# A helical minibinder against a SYNE1 spectrin repeat

A lone tryptophan stood out on the long helical binding site of the target, a putative vertebrate spectrin repeat nuclear envelope 1 (SYNE1) sequence. All structures and binding effects described here came from a model, and none was tested in an assay.

Target sequence: MESAASANLDDLQRSWETLKNVISEKQKSLYEALERQQHYQETLQSVSTKMESIETALNEGLEPSKSPESQMAAHQALMDEILMLQDEISALQACFSEELQLDEDSLEADAGDQLALQSTLTVLGERMATIHMKASGKRQLLEVSRNYSMQRNEDG

Starting binder, 87 residues: MSRRRRRSISELRRLLREMIEENIRAIERILRLLDKNEEYARELLREIGDSGSEEARRLRRLIERIRRFRADLRREHREYERRLRRL

In silico complex, binder last:
């Protein structure tokens, strides 16, 4: 009677502790996954904003009213920014590569989300390659402009 | 070698909400069982009549154990409800 009620209480306490441990581990994993996904989305937005700024700067033509030296210095700062952004994208790709190791047995809605993320990373990589090409080309144009300016000064 | 499946933010929130809600319901079921067990223990205590007997002392200890476990569960219940609201 009393011992049956005590045993029942022991069973309830044991059941709760088992449930709490199992669910706590699953909840912790889900909280970590959620936080990681939010960080990825925030970082992707930041990278996209930086890329737009760099692309805008690269598409601007040379400004004849500014000295070639001033424009070369500004362009070198932009190239340094491009290298830092490349490092950010490489870090993102490494993190996503870790997350993209999927078991083929689970192909439902998760496959669609993962494909969208892989496509986003591929697009970012392609945009970076174009940015590097444009930066190199603009640097060459600025070198020609600087050399022409030095030639004129020496002749005058 | 553990692998993690990537899910959308929306899906992760839904799964987490469902797990928290299930845990809240489990706590509520246990709280109801504890209420019934305490009621029964108190009825037995009243029927004994001799408050100094070993049987009465055991029942009072059992009631105290039930109350402590209920307090712990109510604390957990409030914590899970806070998590659910923040989700």
């Amino acid at each position: 009677m009393e011992s049956a009620a005590s045993a029942n209480l022991d069973d309830l306490q044991r059941s709760w502790e088992t449930l709490k441990n199992v669910i706590s581990e699953k909840q912790k994993s889900l909280y970590e996954a959620l936080e990681r996904q939010q960080h990825y989305q925030e970082t992707l937005q930041s990278v996209s904003t930086k890329m737009e700024s760099i692309e805008t700067a690269l598409n601007e033509g040379l400004e004849p009213s500014k000295s070639p030296e001033s424009q070369m210095a500004a362009h070198q700062a932009l190239m340094d920014e491009i290298l830092m952004l490349q490092d950010e994208i490489s870090a993102l790709q490494a993190c996503f590569s870790e997350e993209l190791q999927l078991d083929e047995d689970s192909l439902e809605a998760d496959a669609g989300d993962q494909l969208a993320l892989q496509s986003t990373l591929t697009v970012l990589g392609e945009r970076m390659a174009t940015i590097h090409m444009k930066a190199s080309g603009k640097r060459q144009l600025l070198e020609v402009s600087r050399n022409y300016s030095m030639q004129r000064n020496e002749d005058g | 070698m553990s692998r993690r499946r990537r899910r959308s933010i929306s899906e992760l929130r839904r799964l987490l909400r469902e797990m928290i809600e299930e845990n809240i319901r489990a706590i509520e079921r246990i709280l109801r069982l504890l209420d019934k067990n305490e009621e029964y223990a108190r009825e037995l205590l009243r029927e004994i009549g001799d408050s100094g007997s070993e049987e009465a002392r055991r029942l009072r200890r059992l009631i105290e154990r039930i109350r402590r476990f209920r307090a712990d569960l109510r604390r957990e219940h409030r914590e899970y409800e806070r998590r659910l609201r923040r989700l």

The binder began with an arginine-rich loop, followed by two helices that both touched the tryptophan, target Trp16. Each round mutated the incumbent, the best design up to that point, and was compared with it.

## The helices around target Trp16 and Ile23

Round 1 introduced E76Q in the second helix, where the glutamate had rested against target Trp16. The mutation was predicted to strengthen binding and was carried forward. Gln76 kept that packing and added a hydrogen bond to the tryptophan, and binder Tyr80 also came against the ring. A neutral amide probably suited this spot because it can hydrogen-bond without bringing a charge against an aromatic surface.

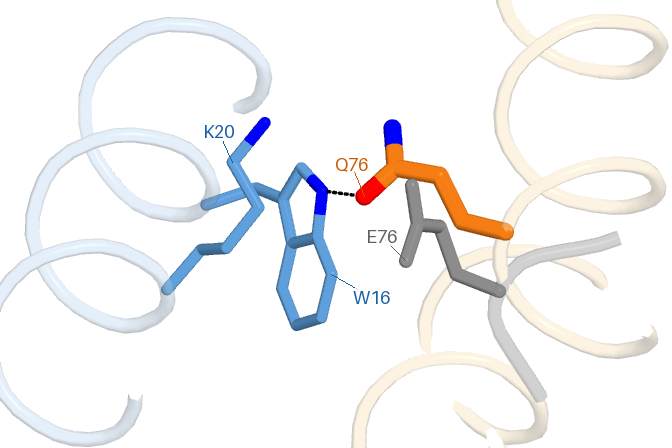
E76Q beside target Trp16 and Lys20, with the old side chain gray, the new one orange and target residues blue. The close-ups each come from a single predicted structure, whose polar contacts are dashed; a bond that most other predictions lack is treated as absent in the text.

Round 2 combined R5K+R7F+M19T+E55K. In the binder's loop, Arg5 had grazed target Asp110 and Asp113, and the Arg7 backbone had hydrogen-bonded to Asp113. Binder Met19, in the first helix, had packed against target Ile23, Lys26, Gln27 and Leu30, while Glu55, in the second, had no steady partner. Predicted binding strengthened, and this variant became the incumbent.

Thr19 covered less surface but hydrogen-bonded to target Gln27, as binder Asn23 now did too. Lys55 reached target Glu2, whereas Lys5 and Phe7 only brushed the target. Binder Glu22 and Ala26 settled against target Ile23 and Trp16, respectively. Better polar pairing around Gln27 may have helped, but no mutation could be credited alone.

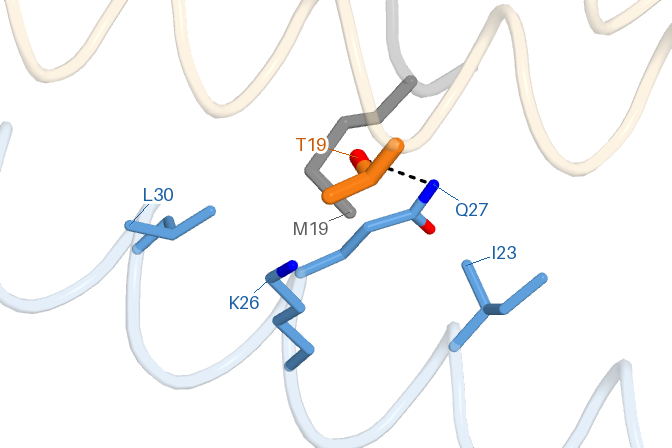
M19T with target Ile23, Lys26, Gln27 and Leu30.

In round 3, E22Q removed the charge from a first-helix residue lying against target Ile23. Predicted binding was essentially unchanged, and the incumbent stayed. Gln22 only skimmed Ile23, while binder Arg6 picked up target Leu117. The charge at position 22 therefore seemed to matter little.

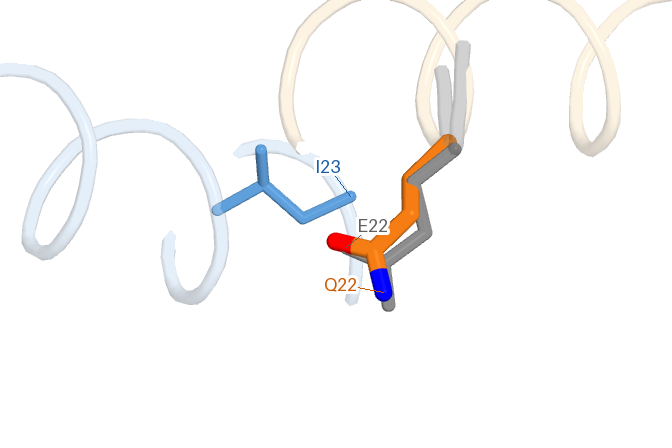
E22Q next to target Ile23.

## The target's N-terminal stretch and the binder's loop

Round 4 tested R6L+Y40F+L62I+R65E. Binder Arg6 had formed a salt bridge with target Glu99, and Tyr40, in the first helix, had touched target Ala5. In the second helix, Leu62 had covered target Ala5, Ser6 and Leu9, and Arg65 had packed on Leu9 while pairing with Asp10. The set was predicted to weaken binding greatly and was dropped.

The binder adopted a different pose. Ile62 moved to target Gln13 and Trp16, and Glu65 lay against Trp16, paired with Lys20 but close to the like-charged Glu17. Phe40 had no steady contact, and Leu6 moved to target Ser119 and Val123. Reversing the charge opposite Asp10 could have driven the shift, although that mutation was not isolated.

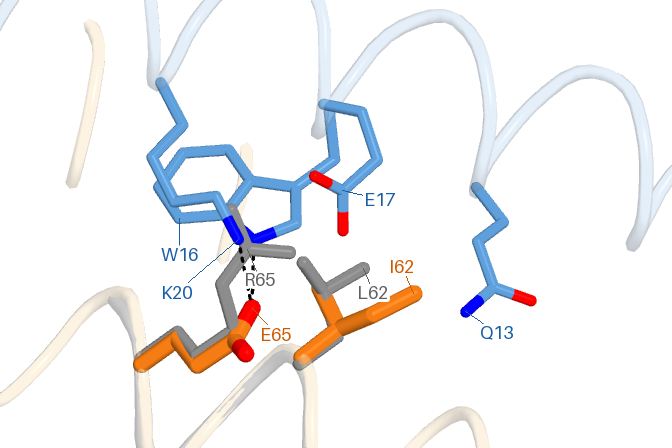
R65E and L62I with target Gln13, Trp16, Glu17 and Lys20, the earlier binder superimposed on the variant's pose.

Round 5 applied K5R+R6G+A41T+K55E. Binder Lys5 had grazed target Asp110, Arg6 had paired with Glu99, and Lys55 had touched Glu2; Ala41, in the first helix, had no steady partner. The model predicted no appreciable change in binding, so the incumbent remained.

Arg5 still grazed Asp110, Gly6 lost the salt bridge, Thr41 brushed target Ala5, and Glu55 sat near the like-charged Glu2. Unless opposing effects cancelled, neither the Arg6 salt bridge nor the charge at position 55 contributed much.

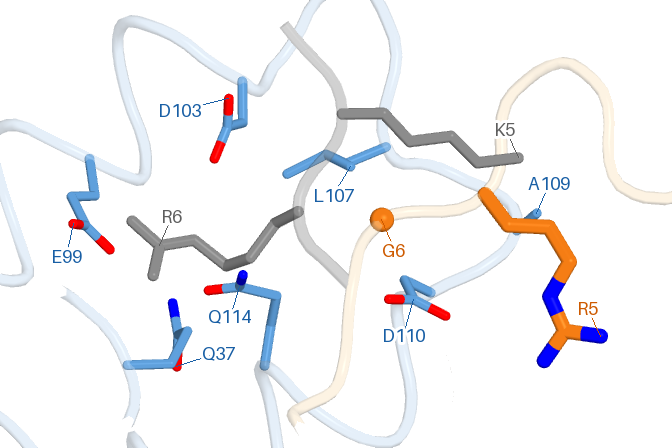
R6G and K5R with nearby target residues, including Glu99, Asp103, Leu107 and Asp110.

## The first helix along target Leu12 and Trp16

Round 6 altered the first helix with E22Y+I27R+L34D+Y40M. The original residues had packed against target Ile23, Trp16, Leu12 and Ala5, respectively. Binding was predicted to weaken sharply, and the variant was discarded. The model could not place the binder with confidence, so no new contacts could be read. Charges at positions 27 and 34, which had faced nonpolar side chains, were a plausible cause.

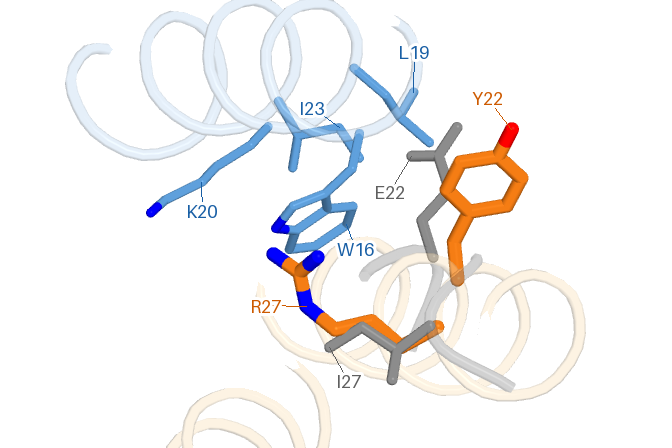
I27R and E22Y laid onto the earlier design's pose, beside target Trp16, Leu19, Lys20 and Ile23.

Round 7 made the single mutation L34I, at the binder leucine that met target Leu12. It left predicted binding about level and was not adopted. Ile34 made only a glancing contact with Leu12, while binder Glu22 gained a salt bridge to target Lys26 and Phe69 reached Leu9. The position apparently tolerated a differently shaped hydrophobic side chain.

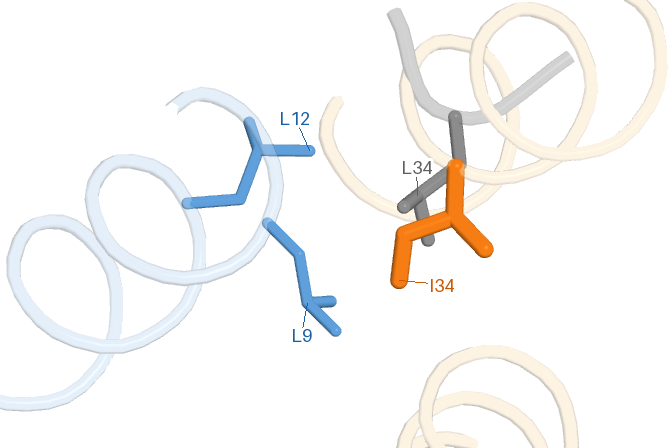
L34I near target Leu9 and Leu12.

## The binder's loop against the target's loop

Round 8 paired R4Y+R6G. Binder Arg4 had only brushed target Ser106, and Arg6 held its salt bridge to Glu99. The pair was predicted to strengthen binding and gave a new incumbent.

Tyr4 packed against target Ser29, Leu30 and Leu107, bridging a helix and a loop, and the Gly6 backbone hydrogen-bonded to target Glu99. Binder Arg3 formed a backbone-to-backbone hydrogen bond with Leu107, while Lys5 lay against Glu99 and bonded to the backbone of target Gln101. The aromatic ring may have anchored the loop while glycine let it bend into place. R6G had brought no gain among the round 5 mutations, which hinted at a role for Tyr4 without isolating it.

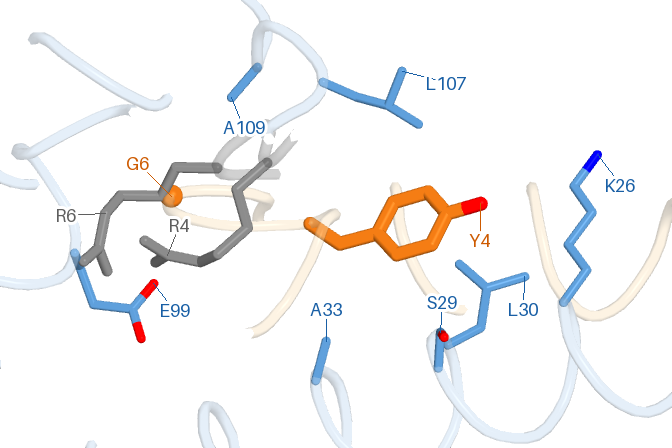
R4Y and R6G with target residues including Ser29, Leu30, Glu99 and Leu107, the earlier binder superimposed on the variant's pose.

Round 9 examined K5F, replacing the lysine that contacted target Glu99 and Gln101. Weaker binding was predicted, and Lys5 was retained. Phe5 packed against target Phe96, Glu99, Leu100 and Gln114, but binder Arg3 lost its backbone bond to Leu107, Tyr4 left Leu107, and Gly6 lost its bond to Glu99. The ring seemed to gain its own packing by pulling its neighbours out of position.

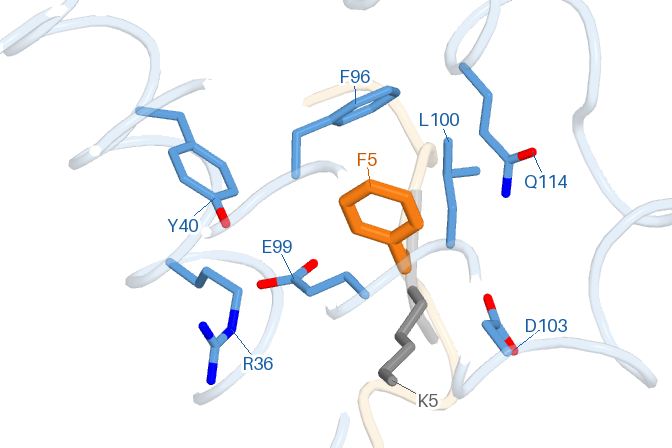
K5F among target residues including Phe96, Glu99, Leu100 and Gln114.

## The loop and first helix around target Leu30

Round 10 brought together F7Y+L15I+L16F+I27Y. In the incumbent, binder Phe7 lay across target Leu107, Glu108 and Ala109. Binder Leu15 touched target Leu30, Leu16 spanned Gln27, Leu30, Tyr31 and Leu34, and Ile27 met Trp16. A large loss of predicted binding followed, and none of the mutations was kept.

Ile15 and Tyr27 held their partners, but Phe16 lost target Tyr31 and Leu34, and Tyr7 merely grazed Gln37. Binder Arg3 and Tyr4 lost their bond and packing with Leu107, and Lys5 its bond to Gln101. The bulkier side chains may have disturbed both helix and loop, though their separate effects were unresolved.

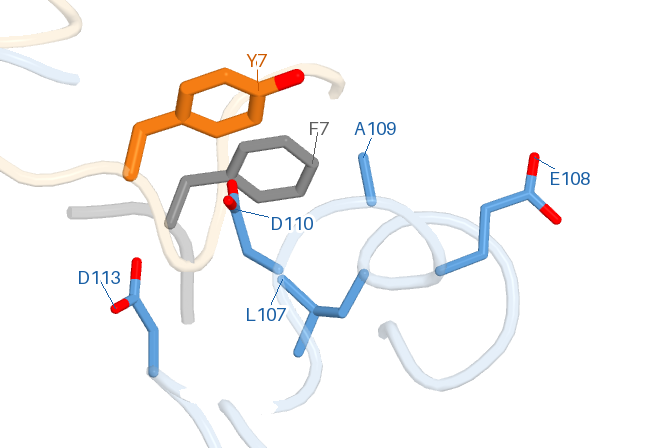
F7Y with target Leu107, Glu108, Ala109, Asp110 and Asp113.

Round 11 enlarged one first-helix residue with L12Y; the leucine had sat against target Ala33, Leu34 and Gln37. This was predicted to weaken binding, and the incumbent stood. Tyr12 kept those partners and added target Leu30, and binder Ser2 gained a hydrogen bond to target Arg36. However, binder Ser8 lost a hydrogen bond to target Asp113, and binder Leu16 separated from target Leu34. The larger ring probably crowded a site that leucine already filled.

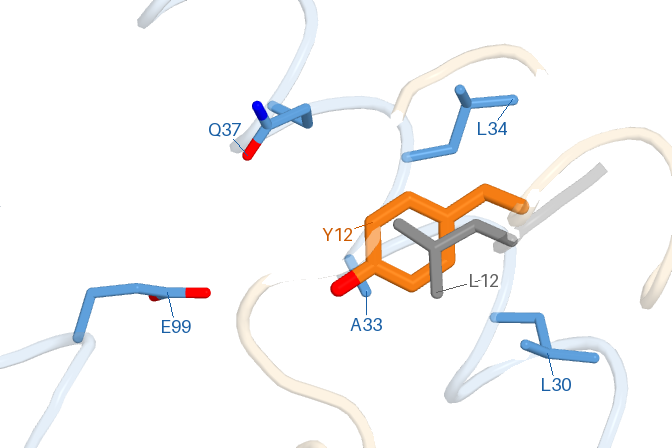
L12Y with target Leu30, Ala33, Leu34, Gln37 and Glu99.

## The binder's N-terminus and target Leu107

Round 12 introduced M1S+R3G. Binder Met1 had no steady contact, whereas Arg3 both packed on target Leu107 and bonded to its backbone. Predicted binding weakened, so the pair was set aside. Ser1 remained free, and the Gly3 backbone bonded to target Arg36 instead. Binder Tyr4 and Phe7 came off Leu107, and Ser8 lost its backbone bond to target Asp113, suggesting that the loop had slipped.

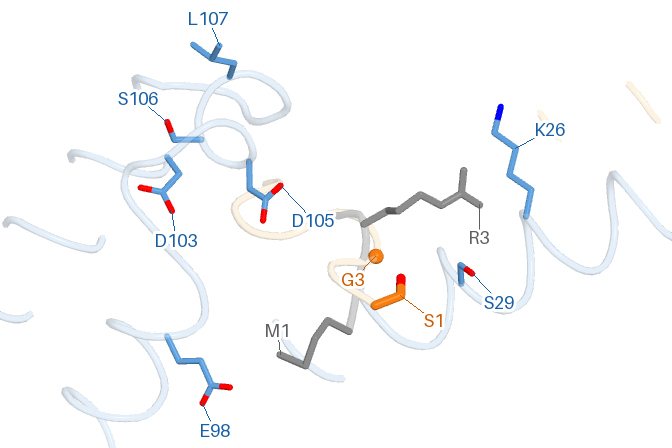
R3G and M1S with target residues including Asp105, Ser106 and Leu107.

Round 13 used S2P+R3G, replacing a serine that grazed target Ser106 along with the arginine on Leu107. This combination was also predicted to weaken binding and was not retained. Neither Pro2 nor Gly3 held a steady contact. Binder Tyr4 and Phe7 again left Leu107, and Lys5 lost target Gln101, which pointed toward the shared R3G.

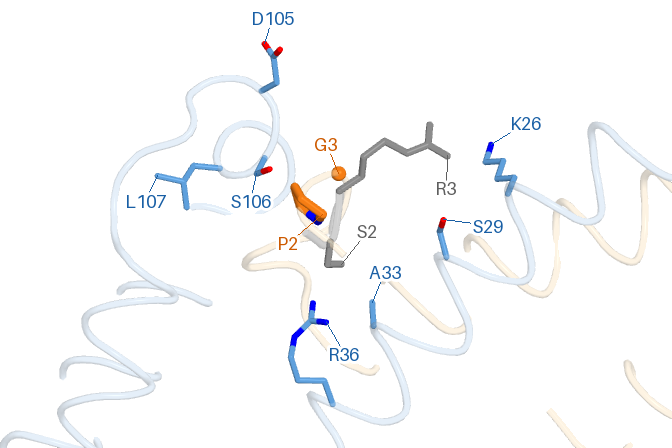
R3G and S2P with target residues including Arg36, Ser106 and Leu107.

Round 14 combined R3G+N23E, changing the arginine on target Leu107 and a first-helix asparagine that packed on target Ile23 and hydrogen-bonded to Gln27. The model predicted weaker binding, and the incumbent was kept. Glu23 preserved both interactions, whereas Gly3 had no steady partner and the loop shed the same contacts as in round 13. The loop was thus the likelier source of the loss.

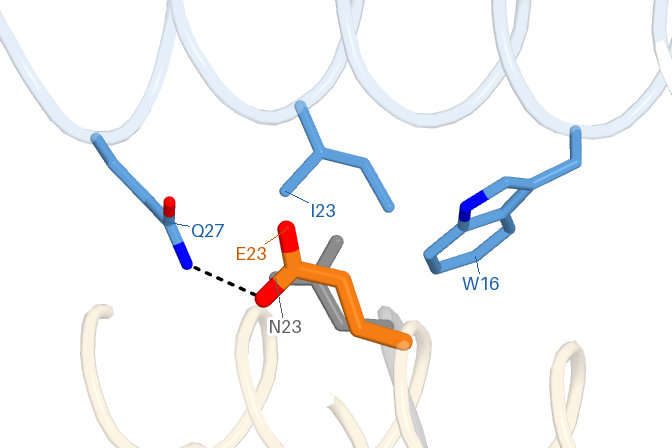
N23E with target Trp16, Ile23 and Gln27.

Round 15 changed only the arginine on target Leu107, through R3N. On its own, this was predicted to weaken binding, and Arg3 stayed. Asn3 lost the hold on Leu107 and only brushed target Ala33, Arg36 and Ser106. Binder Ser8 lost its backbone bond to target Asp113, and binder Leu16 left target Leu34. Glycine and asparagine can both form backbone bonds, so arginine's long side chain probably helped hold the backbone in place by packing on Leu107.

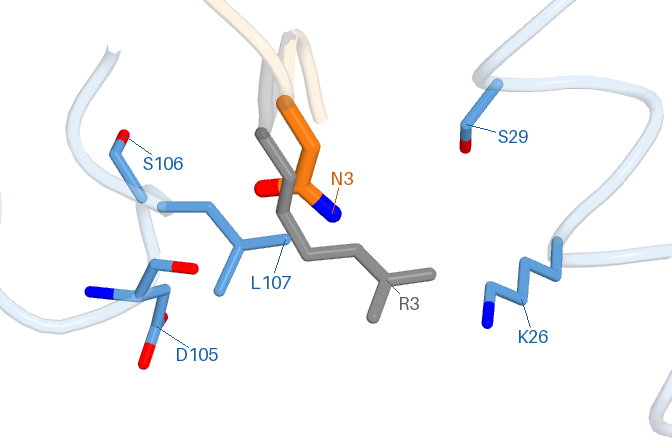
R3N with target Lys26, Ser29, Asp105, Ser106 and Leu107.

## The second helix near target Glu2

Round 16 placed E54P in the second helix, at a glutamate with no steady target contact. Predicted binding hardly moved, and the mutation was not carried forward. Pro54 likewise touched nothing steadily, although binder Lys55 regained target Glu2. Proline often disrupts helices, but this position off the interface appeared to tolerate it.

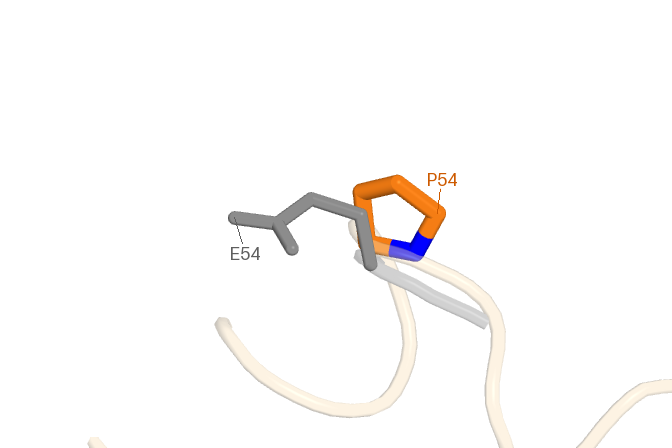
E54P, with no target residue close enough to be drawn.

## The whole interface

The best design overall came from round 8 and carried R4Y+R5K+R6G+R7F+M19T+E55K+E76Q. It was predicted to bind far more strongly than the starting binder, with a confidently modelled interface.

Final binder: MSRYKGFSISELRRLLRETIEENIRAIERILRLLDKNEEYARELLREIGDSGSEKARRLRRLIERIRRFRADLRRQHREYERRLRRL

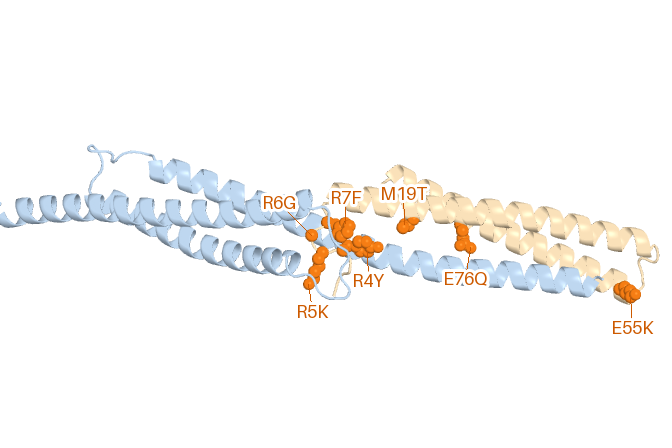
The final complex, with the target pale blue, the binder pale orange and side chains that differ from the start as orange spheres.

The predictions favored a binder that held the target's loop as well as its helical face. In the binder's loop, that meant a long Arg3 and aromatic Tyr4 and Phe7 around target Leu107. Lys5, a flexible Gly6 and Ser8 supplied hydrogen bonds to target Gln101, Glu99 and Asp113, respectively.

Along the helices, the favored design placed leucines at binder positions 12, 15 and 16 against the target's Leu30–Leu34 patch, with polar Thr19 and Asn23 facing target Gln27. Target Trp16 was surrounded by binder Ala26, Ile27, Ile30, Phe69, Leu73 and Tyr80, with a neutral amide preferred over glutamate at position 76. Binder Leu34 met target Leu12, Leu62 covered Leu9, and Arg65 paired with Asp10.

The predictions argued against shortening Arg3 or placing aromatic rings at positions 5 and 12, where added contacts came at the expense of neighbouring ones. Charges at positions 27 and 34 and a charge reversal at 65 also looked best avoided, although that evidence came only from combined mutations.